Designing an antibody against a Bacteroidaceae protein

The target is a phosphotyrosine protein phosphatase I domain-containing protein from Bacteroidaceae, or possibly one domain of it. Its site combines largely hydrophobic strands with loops rich in aspartate and asparagine.

Target sequence: MITEQYVSFGTAKLLKKAGFDEVCATFYSSKEGAPVLLHSRNSELEKKHYSRPTQALAARWLREVHGLNISACFNSNTYKSAVKGWFYMREDTNRNDPDSVYCDIQDYESYEAAFEAGLQKALKLIIKNKEQ

The binder is an antibody Fv, with a heavy chain (HC) and a light chain (LC).

Starting design: VH: QVQLTESGPGLVAPSQSLSITCTVSGFSLTDYDVHWVRQPPGKGLEWLVVIEDDGTTYYNSALKSRLSISKDNSKSQVFLKMNSLQTDDTAMYYCARGRSAGYWGQGTTLTVSS VL: DIELTQSPATLSVTPGDSVSLSCRASQSLRKNLHWYQQKSHESPRLLIKYASHRNSGIPSRFSGSGSGTDFTLSINSVETEDFGMYFCQQSFSYPYTFGGGTKLEIK

A model of the two together, with the target as the first chain:
């Protein structure tokens, strides 16, 4: 069965720290617990509760609010006994310099795993810039 | 505006040591990698070494025994040293910023000759 | 070390021609491949980063494509200022390496 892909607990924590405050249908109350069904936003939640967006909503927020575009790509030169993998790229659409693009050198088991890694890296960069 | 500028001795005798400085402006060395690349006259480009934003270094293994790199973040300077110079070390030496080196210095010529 | 093989070594063309330059890697780079132009007595100039992303200020007649091991730099309608050397460079793993270059010259 194919279902919507939601951000992990770790990514949800990074999202809150980075200032994500869009309305979501569910939130994480703990790392191990089932998501809680309550339409809410991070600013309305307790300190250790984290909004649980889809990967798509998180990506759109990164793109529209921060100009960071995340792509997941298949490693097209993998065949036969070679390990199949996915990797991510990140593009800063607000910059016009050589460092506005990044391509990961690690492989991930799925599109969603590569995408998640890209989301997390983008969020960590946002958090680092805010703390400066 | 991002700028990198190399400065070095120009002419050096064989067996001596090279010391060149890359002075940067328009960005912080705590945020970006700086690479050294050389080009012998009429030849291609050879990557030498990087110092990353966090101070981690990686060397071209063919030259590792002769190279060292360091930086002073407060002075915006990156330092390259190379020992036991030979005539085939004659080249233009560049510093450049980033993995896709989009900003290069003008280069400094090193001639190794008796 | 990752070897980058550029072909052809020399490309002789008339202004207005369209050309393609090849860079082949000894192992997959994903998209960690960059293209530079270098004119006599100048520093390299970044044209294309990450296989296909045009650097700021680079004319739209320059484009890049490829991933993995096979990469192409294309120049639509070569202009007189485009003559010079072209190098590819990988940033997939240390040591970073450059291709041997393609000389683009007037016919």
């Amino acid at each position: 069965m194919i279902t919507e892909q939601y951000v992990s607990f770790g990514t949800a924590k990074l999202l809150k720290k980075a200032g994500f405050d869009e309305v979501c249908a569910t939130f994480y109350s703990s790392k191990e617990g089932a998501p809680v069904l309550l339409h809410s936003r991070n600013s309305e939640l307790e300190k250790k509760h984290y909004s649980r967006p889809t990967q798509a909503l998180a990506a759109r927020w990164l793109r529209e609010v921060h100009g960071l575009n995340i792509s997941a790509c298949f490693n097209s030169n993998t065949y036969k006994s070679a390990v199949k993998g996915w990797f991510y790229m990140r593009e800063d659409t607000n910059r016009n310099d050589p460092d506005s693009v990044y391509c990961d050198i690690q492989d991930y088991e799925s599109y969603e795993a590569a995408f998640e890694a890209g989301l997390q890296k983008a969020l960590k960069l946002i958090i680092k810039n805010k703390e400066q | 505006q991002v700028q990198l500028t190399e400065s070095g001795p120009g002419l050096v005798a064989p067996s001596q040591s090279l010391s060149i400085t890359c002075t940067v402006s328009g960005f912080s060395l705590t945020d970006y990698d700086v690479h050294w690349v050389r080009q012998p006259p009429g030849k291609g480009l050879e990557w030498l070494v990087v110092i990353e934003d966090d101070g981690t270094t990686y060397y071209n293994s063919a030259l590792k025994s002769r190279l060292s790199i360091s930086k002073d973040n407060s002075k915006s300077q990156v330092f390259l040293k190379m020992n036991s110079l030979q005539t085939d070390d004659t080249a233009m030496y560049y510093c450049a910023r980033g993995r896709s080196a989009g900003y290069w210095g003008q280069g400094t010529t090193l001639t190794v000759s008796s | 070390d990752i070897e980058l093989t550029q072909s052809p070594a020399t490309l002789s063309v008339t202004p207005g021609d369209s050309v393609s330059l090849s860079c082949r890697a000894s192992q997959s780079l994903r998209k960690n491949l960059h293209w530079y132009q270098q004119k006599s007595h100048e520093s390299p100039r970044l044209l294309i980063k990450y296989a296909s992303h045009r650097n700021s200020g680079i004319p739209s007649r320059f484009s890049g494509s490829g991933s993995g091991t096979d990469f192409t730099l294309s120049i639509n309608s070569v202009e007189t200022e485009d003559f010079g050397m072209y190098f590819c460079q990988q940033s997939f793993s240390y040591p970073y390496t450059f291709g041997g270059g393609t000389k683009l010259e007037i016919k």

Numbering is sequential along each chain, and residues without an HC or LC label belong to the target. Every structure and binding outcome here is computed rather than measured. Each variant is made from the best design so far, the incumbent, and compared with it.

What is the predicted net effect of HC R97M/S100G with LC R30T? A large loss in binding. In the incumbent, HC Arg97 forms a salt bridge with Asp99, LC Arg30 forms another with Asp107, and HC Ser100 hydrogen-bonds to the Pro98 backbone. The variant cannot be placed reliably on the target. Removing positive charges from beside acidic loops is a plausible cause.

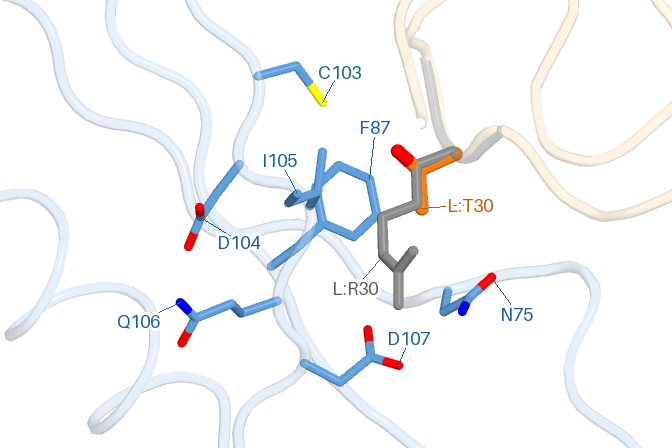
LC R30T is laid onto the incumbent's pose near Phe87, Ile105 and Asp107, with the old side chain gray, the new one orange and target residues blue. In every panel, a dashed line is a polar contact in that particular model; some don't hold up in repeat predictions, and the text doesn't count them.

Does LC N55I/S56Y show enhanced predicted affinity over the incumbent? No, greatly diminished. LC Asn55 only grazes Asp97 and Pro98, while LC Ser56 rests against Asn96. Bulkier, more hydrophobic side chains may suit this polar loop poorly, but there is no dependable model of the complex to confirm that.

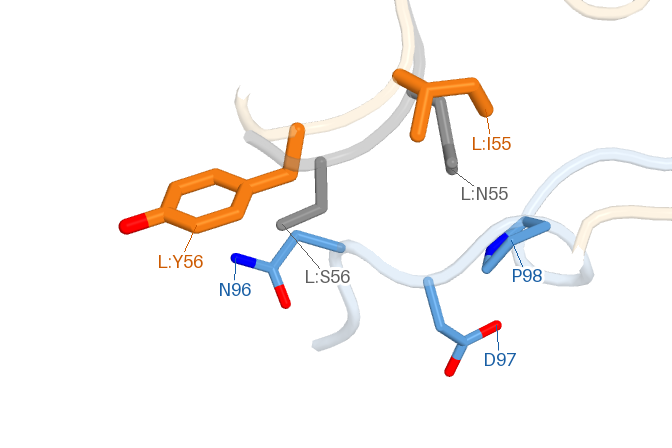
LC N55I/S56Y is shown with Asn96, Asp97 and Pro98.

Is modelled binding enhanced by LC S28V/R30S/Y50W? No, sharply diminished. LC Ser28 is peripheral, but LC Arg30 lies against Phe87 and Ile105 while pairing with Asp107, and LC Tyr50 covers Val101 and Cys103. Serine probably lacks arginine's reach, and tryptophan may crowd the strand. The variant's position is too uncertain to separate these effects.

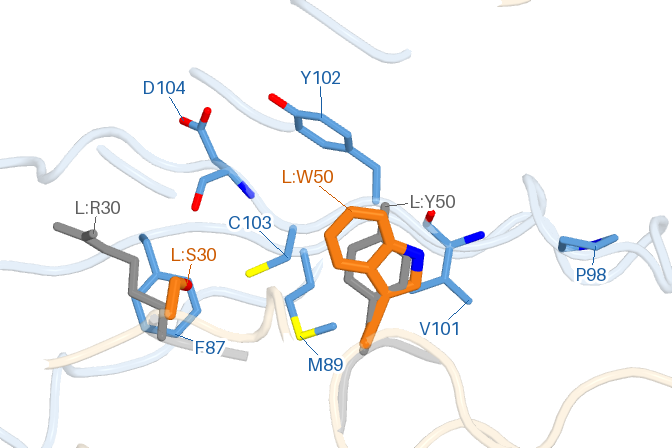
LC R30S/Y50W is laid onto the incumbent's pose near Phe87, Val101 and Cys103.

Does HC R97E/S100Y/Y103L raise, lower or preserve predicted binding? It lowers it greatly. The original residues hold one loop, with HC Arg97 at Asp99 and HC Ser100 and HC Tyr103 at Pro98. No convincing complex emerges for the variant. Glutamate would be expected to repel Asp99, and the other substitutions may spoil the fit around the proline.

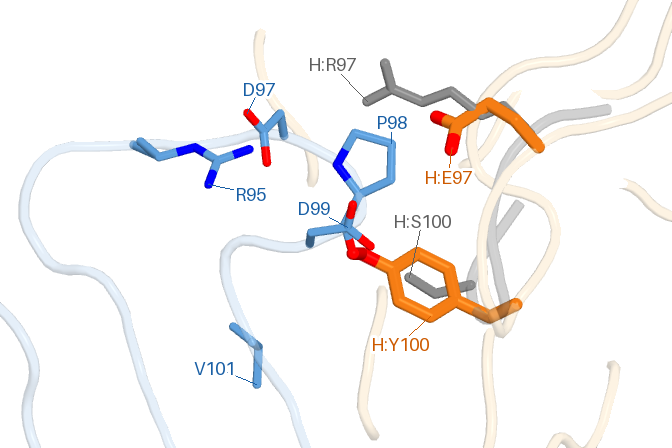
HC R97E/S100Y is shown with Arg95, Pro98 and Asp99.

How does LC R30Q/S56M compare with the incumbent in predicted affinity? It outperforms it, and both substitutions are carried forward. LC Gln30 stays against Phe87 and Ile105, replaces the Asp107 salt bridge with a hydrogen bond, and bonds to the backbone of Gln106 instead of Ile105. LC Met56 keeps the Asn96 contact and also reaches Asp97. Glutamine seems long and polar enough to do much of arginine's job, though neither substitution can be credited alone.

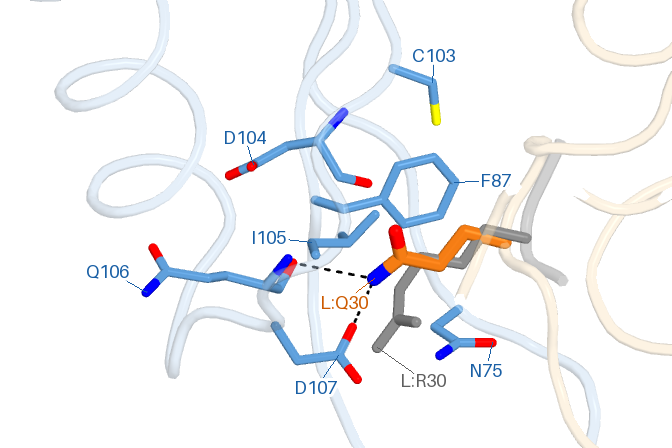
LC R30Q is shown with Phe87, Ile105, Gln106 and Asp107.

What is the net effect of HC T57K/R99K on computed binding? A gain, making this the incumbent. Neither lysine touches the target consistently. Previously, HC Thr57 had no stable contact either, and HC Arg99 only brushed Tyr102. Elsewhere, LC Arg24 now meets Tyr79 and LC Asn32 hydrogen-bonds to the Asp104 backbone. The effect may be indirect, since contacts at the substituted positions do not explain it.

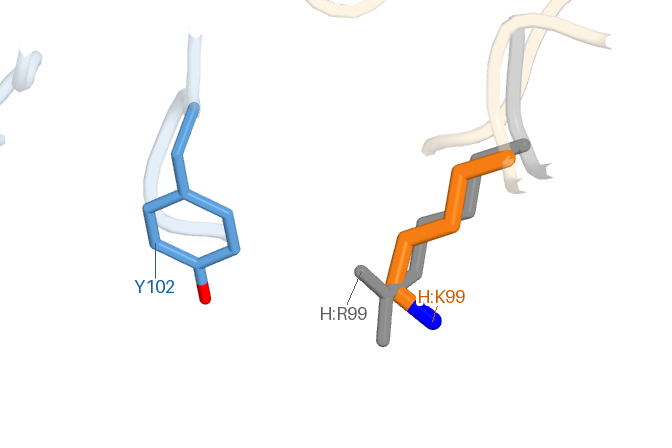
HC R99K is shown with Tyr102.

Does HC Y103N with LC N32F show enhanced predicted affinity? No, much diminished. The variant removes the ring that lies against Pro98, along with the amide that touches Cys103 and bonds to the Asp104 backbone. Phenylalanine's side chain cannot make that bond and may be too large, although the new complex is too uncertain to inspect.

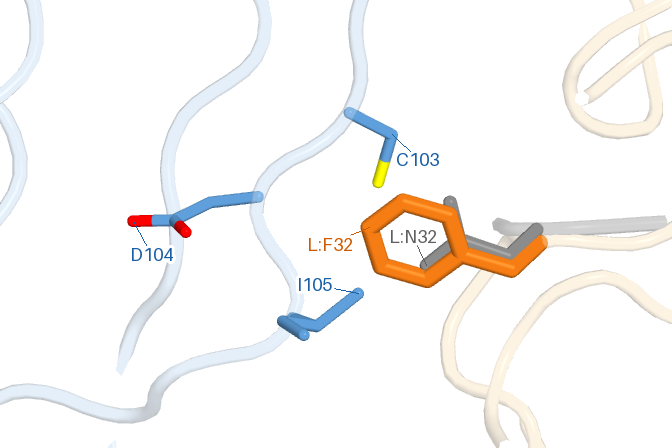
LC N32F is laid onto the incumbent's pose near Cys103, Asp104 and Ile105.

Is predicted binding enhanced by HC S100K with LC Y50F/H53F? No, greatly diminished. HC Lys100 keeps the bond to the Pro98 backbone and adds a salt bridge with Asp99. Both phenylalanines retain their predecessors' strand contacts and add Met89, with LC Phe53 also meeting Glu91, while LC Arg24 leaves Tyr79. These mostly richer contacts do not explain the loss, a reminder that touching more of the target need not help.

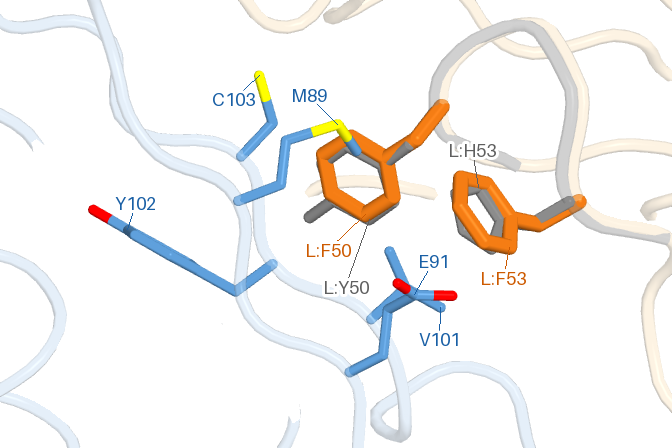
LC Y50F/H53F is shown with Met89, Glu91, Val101 and Cys103.

Does LC N32S/H53Y raise, lower or preserve modelled binding? It lowers it. LC Tyr53 keeps histidine's contact with Val101, adds Met89 and hydrogen-bonds to Glu91. However, the shorter LC Ser32 hardly reaches Cys103 and loses the Asp104 backbone bond. That loss may outweigh whatever the tyrosine offers.

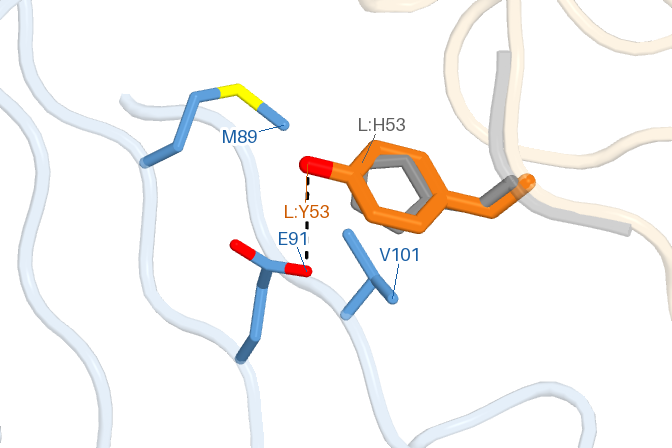
LC H53Y is shown with Met89, Glu91 and Val101.

How does HC G102S with LC Q30L compare in expected affinity? It falls far short of the incumbent. LC Leu30 touches Asn75, Phe87 and Ile105 but gives up glutamine's hydrogen bonds to Gln106 and Asp107. HC Ser102 presses on Pro98, which glycine only skimmed. The antibody shifts, losing the HC Ser100 and LC Leu46 contacts with Pro98 and the LC Arg24 contact with Tyr79. Lost polar bonds and crowding at the proline could both contribute.

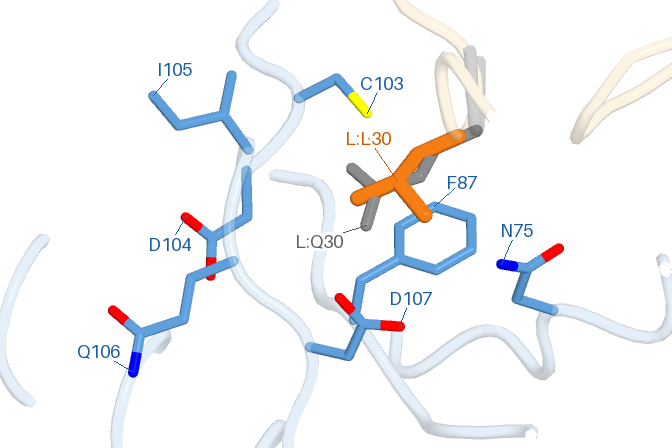
LC Q30L is shown with Asn75, Phe87, Ile105 and Asp107.

What is the predicted net effect of HC Y103W with LC S28P/N32G? A large loss in binding. In the incumbent, LC Ser28 hydrogen-bonds to Asn75 and LC Asn32 to the Asp104 backbone. Proline and glycine offer no polar side chains, and tryptophan may fit Pro98 less well than tyrosine. These remain guesses, because the variant has no trustworthy placement.

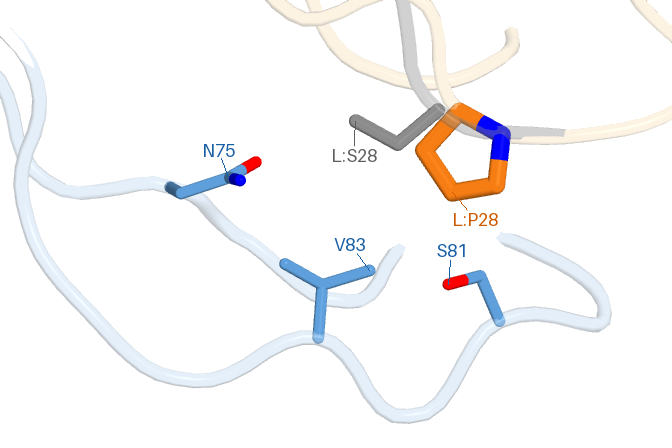
LC S28P is laid onto the incumbent's pose near Asn75, Ser81 and Val83.

Does HC A101M with LC Q30R/K31F show enhanced predicted affinity? Yes, greatly enhanced, and it becomes the incumbent. The restored LC Arg30 lies against Phe87 and Ile105, regains the Asp107 salt bridge and bonds to the backbone from Asp104 through Gln106. LC Phe31 keeps lysine's contacts with Phe87 and Met89 and adds Cys103, a hydrophobic patch that plausibly prefers a ring to a charge.

HC Met101, like the alanine before it, makes no lasting contact. Elsewhere, the HC Thr30 backbone bonds to Lys128, and HC Asp31 gains a salt bridge with Lys128 and a hydrogen bond to Gln132. The LC Arg24 contact and the hydrogen bonds of LC Ser28 and LC Asn32 disappear, so they seem dispensable here. Each substitution's share of the gain is unknown.

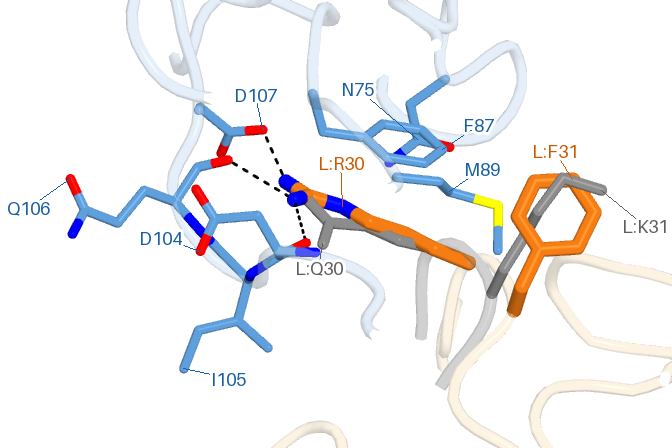
LC Q30R/K31F is shown with Phe87, Met89, Ile105 and Asp107.

Is computed binding enhanced by HC K99R/G102T with LC Y50R? No, sharply diminished. In the incumbent, HC Lys99 now rests on Tyr102, HC Gly102 skims Pro98, and LC Tyr50 spans Val101, Tyr102 and Cys103. The variant yields no reliable arrangement. Threonine may crowd the proline, and LC Arg50 would bring a charge onto a largely nonpolar strand.

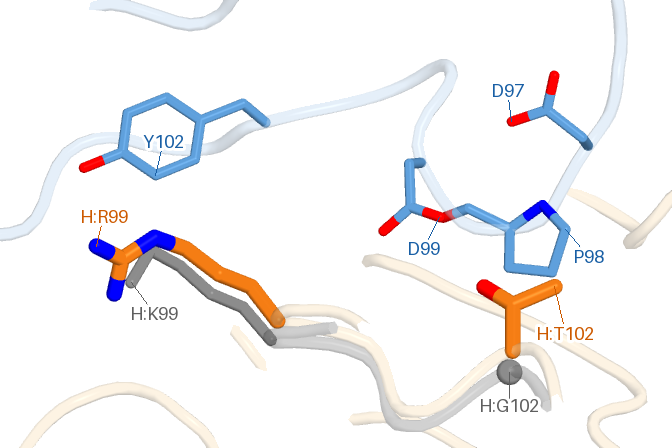
HC K99R/G102T is laid onto the incumbent's pose near Pro98, Asp99 and Tyr102.

Does HC D31N with LC R30D/N55H raise, lower or preserve predicted binding? It lowers it greatly. HC Asn31 lacks the charge that pairs with Lys128, LC Asp30 would face Asp107 with a like charge, and LC His55 replaces an asparagine now resting on Pro98. Poorer charge matching is a likely cause, though the variant's contacts cannot be established.

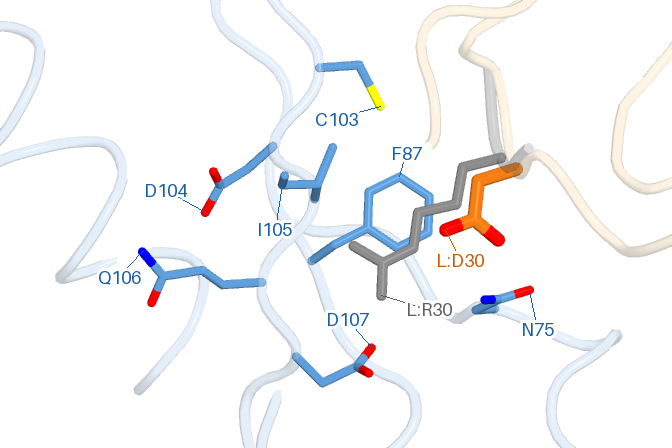
LC R30D is laid onto the incumbent's pose near Phe87, Ile105 and Asp107.

How does HC D31A with LC N32T compare in predicted affinity? It falls far short of the incumbent. HC Ala31 loses the links to Lys128 and Gln132, whereas LC Thr32 still touches Cys103. HC Lys99 also leaves Tyr102, and LC Lys49 loses its bond to the Asn96 backbone. The missing aspartate is the more obvious suspect, but the threonine may share responsibility.

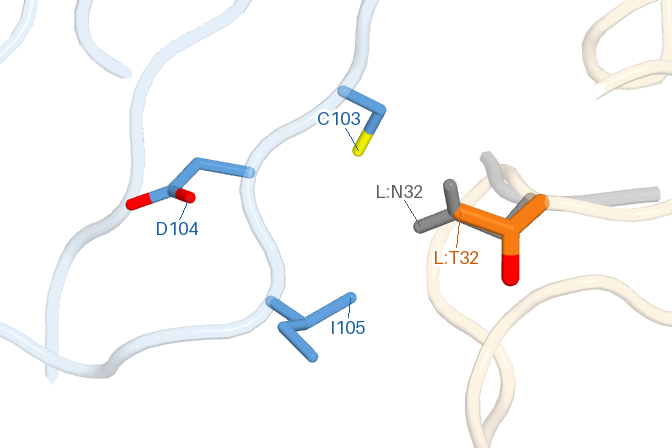
LC N32T is shown with Cys103, Asp104 and Ile105.

What is the net effect of LC S28G/F92M on modelled binding? A gain, and both substitutions are kept. LC Ser28 only grazes Asn75 and Asn77 in the incumbent, and glycine still brushes Asn77. LC Met92 lies against Ile105, as phenylalanine does. A flexible side chain may fit there more comfortably, but such similar contacts leave the gain largely unexplained.

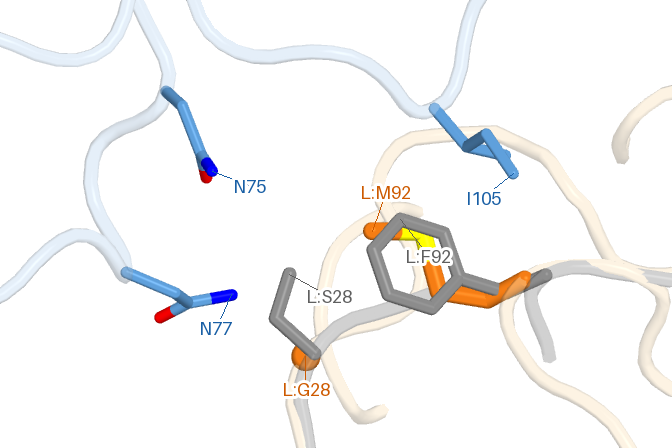
LC S28G/F92M is shown with Asn75, Asn77 and Ile105.

This variant is the best overall, with a confidently modelled interface and far better predicted binding than the start. It carries HC T57K/R99K/A101M and LC S28G/K31F/S56M/F92M.

Final design: VH: QVQLTESGPGLVAPSQSLSITCTVSGFSLTDYDVHWVRQPPGKGLEWLVVIEDDGTKYYNSALKSRLSISKDNSKSQVFLKMNSLQTDDTAMYYCARGKSMGYWGQGTTLTVSS VL: DIELTQSPATLSVTPGDSVSLSCRASQGLRFNLHWYQQKSHESPRLLIKYASHRNMGIPSRFSGSGSGTDFTLSINSVETEDFGMYFCQQSMSYPYTFGGGTKLEIK

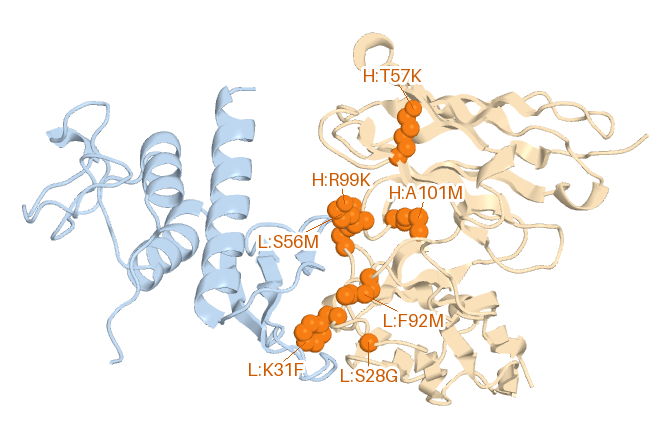
The whole final complex is shown with the target pale blue, the binder pale orange and side chains that differ from the start as orange spheres.

What does this target want from a binder? Since substitutions always come in groups, preferences at single positions are inferences. The predictions favor a long, hydrogen-bonding side chain at LC position 30 that crosses Phe87 and Ile105 to reach Asp107, with arginine in the best design and glutamine also workable. Over the strands they favor aromatic or hydrophobic cover from LC Phe31, LC Tyr50 and LC Met92, alongside polar LC Asn32 at Cys103 and LC His53 at Glu91.

Along the loop from Asn96 to Asp99, they favor packing from HC Tyr103, LC Leu46 and LC Met56, hydrogen bonds from HC Ser100 and LC Lys49, and a positive HC Arg97 opposite Asp99. An acidic HC Asp31 extends the interface to Lys128.

The predictions argue against acidic residues facing Asp99 or Asp107, short or purely hydrophobic side chains at LC position 30, and added bulk at HC Gly102. Every variant replacing HC Asp31, HC Ser100, HC Tyr103, LC Asn32 or LC Tyr50 also fares worse, so they favor leaving these in place, even where a substitute offers extra contacts.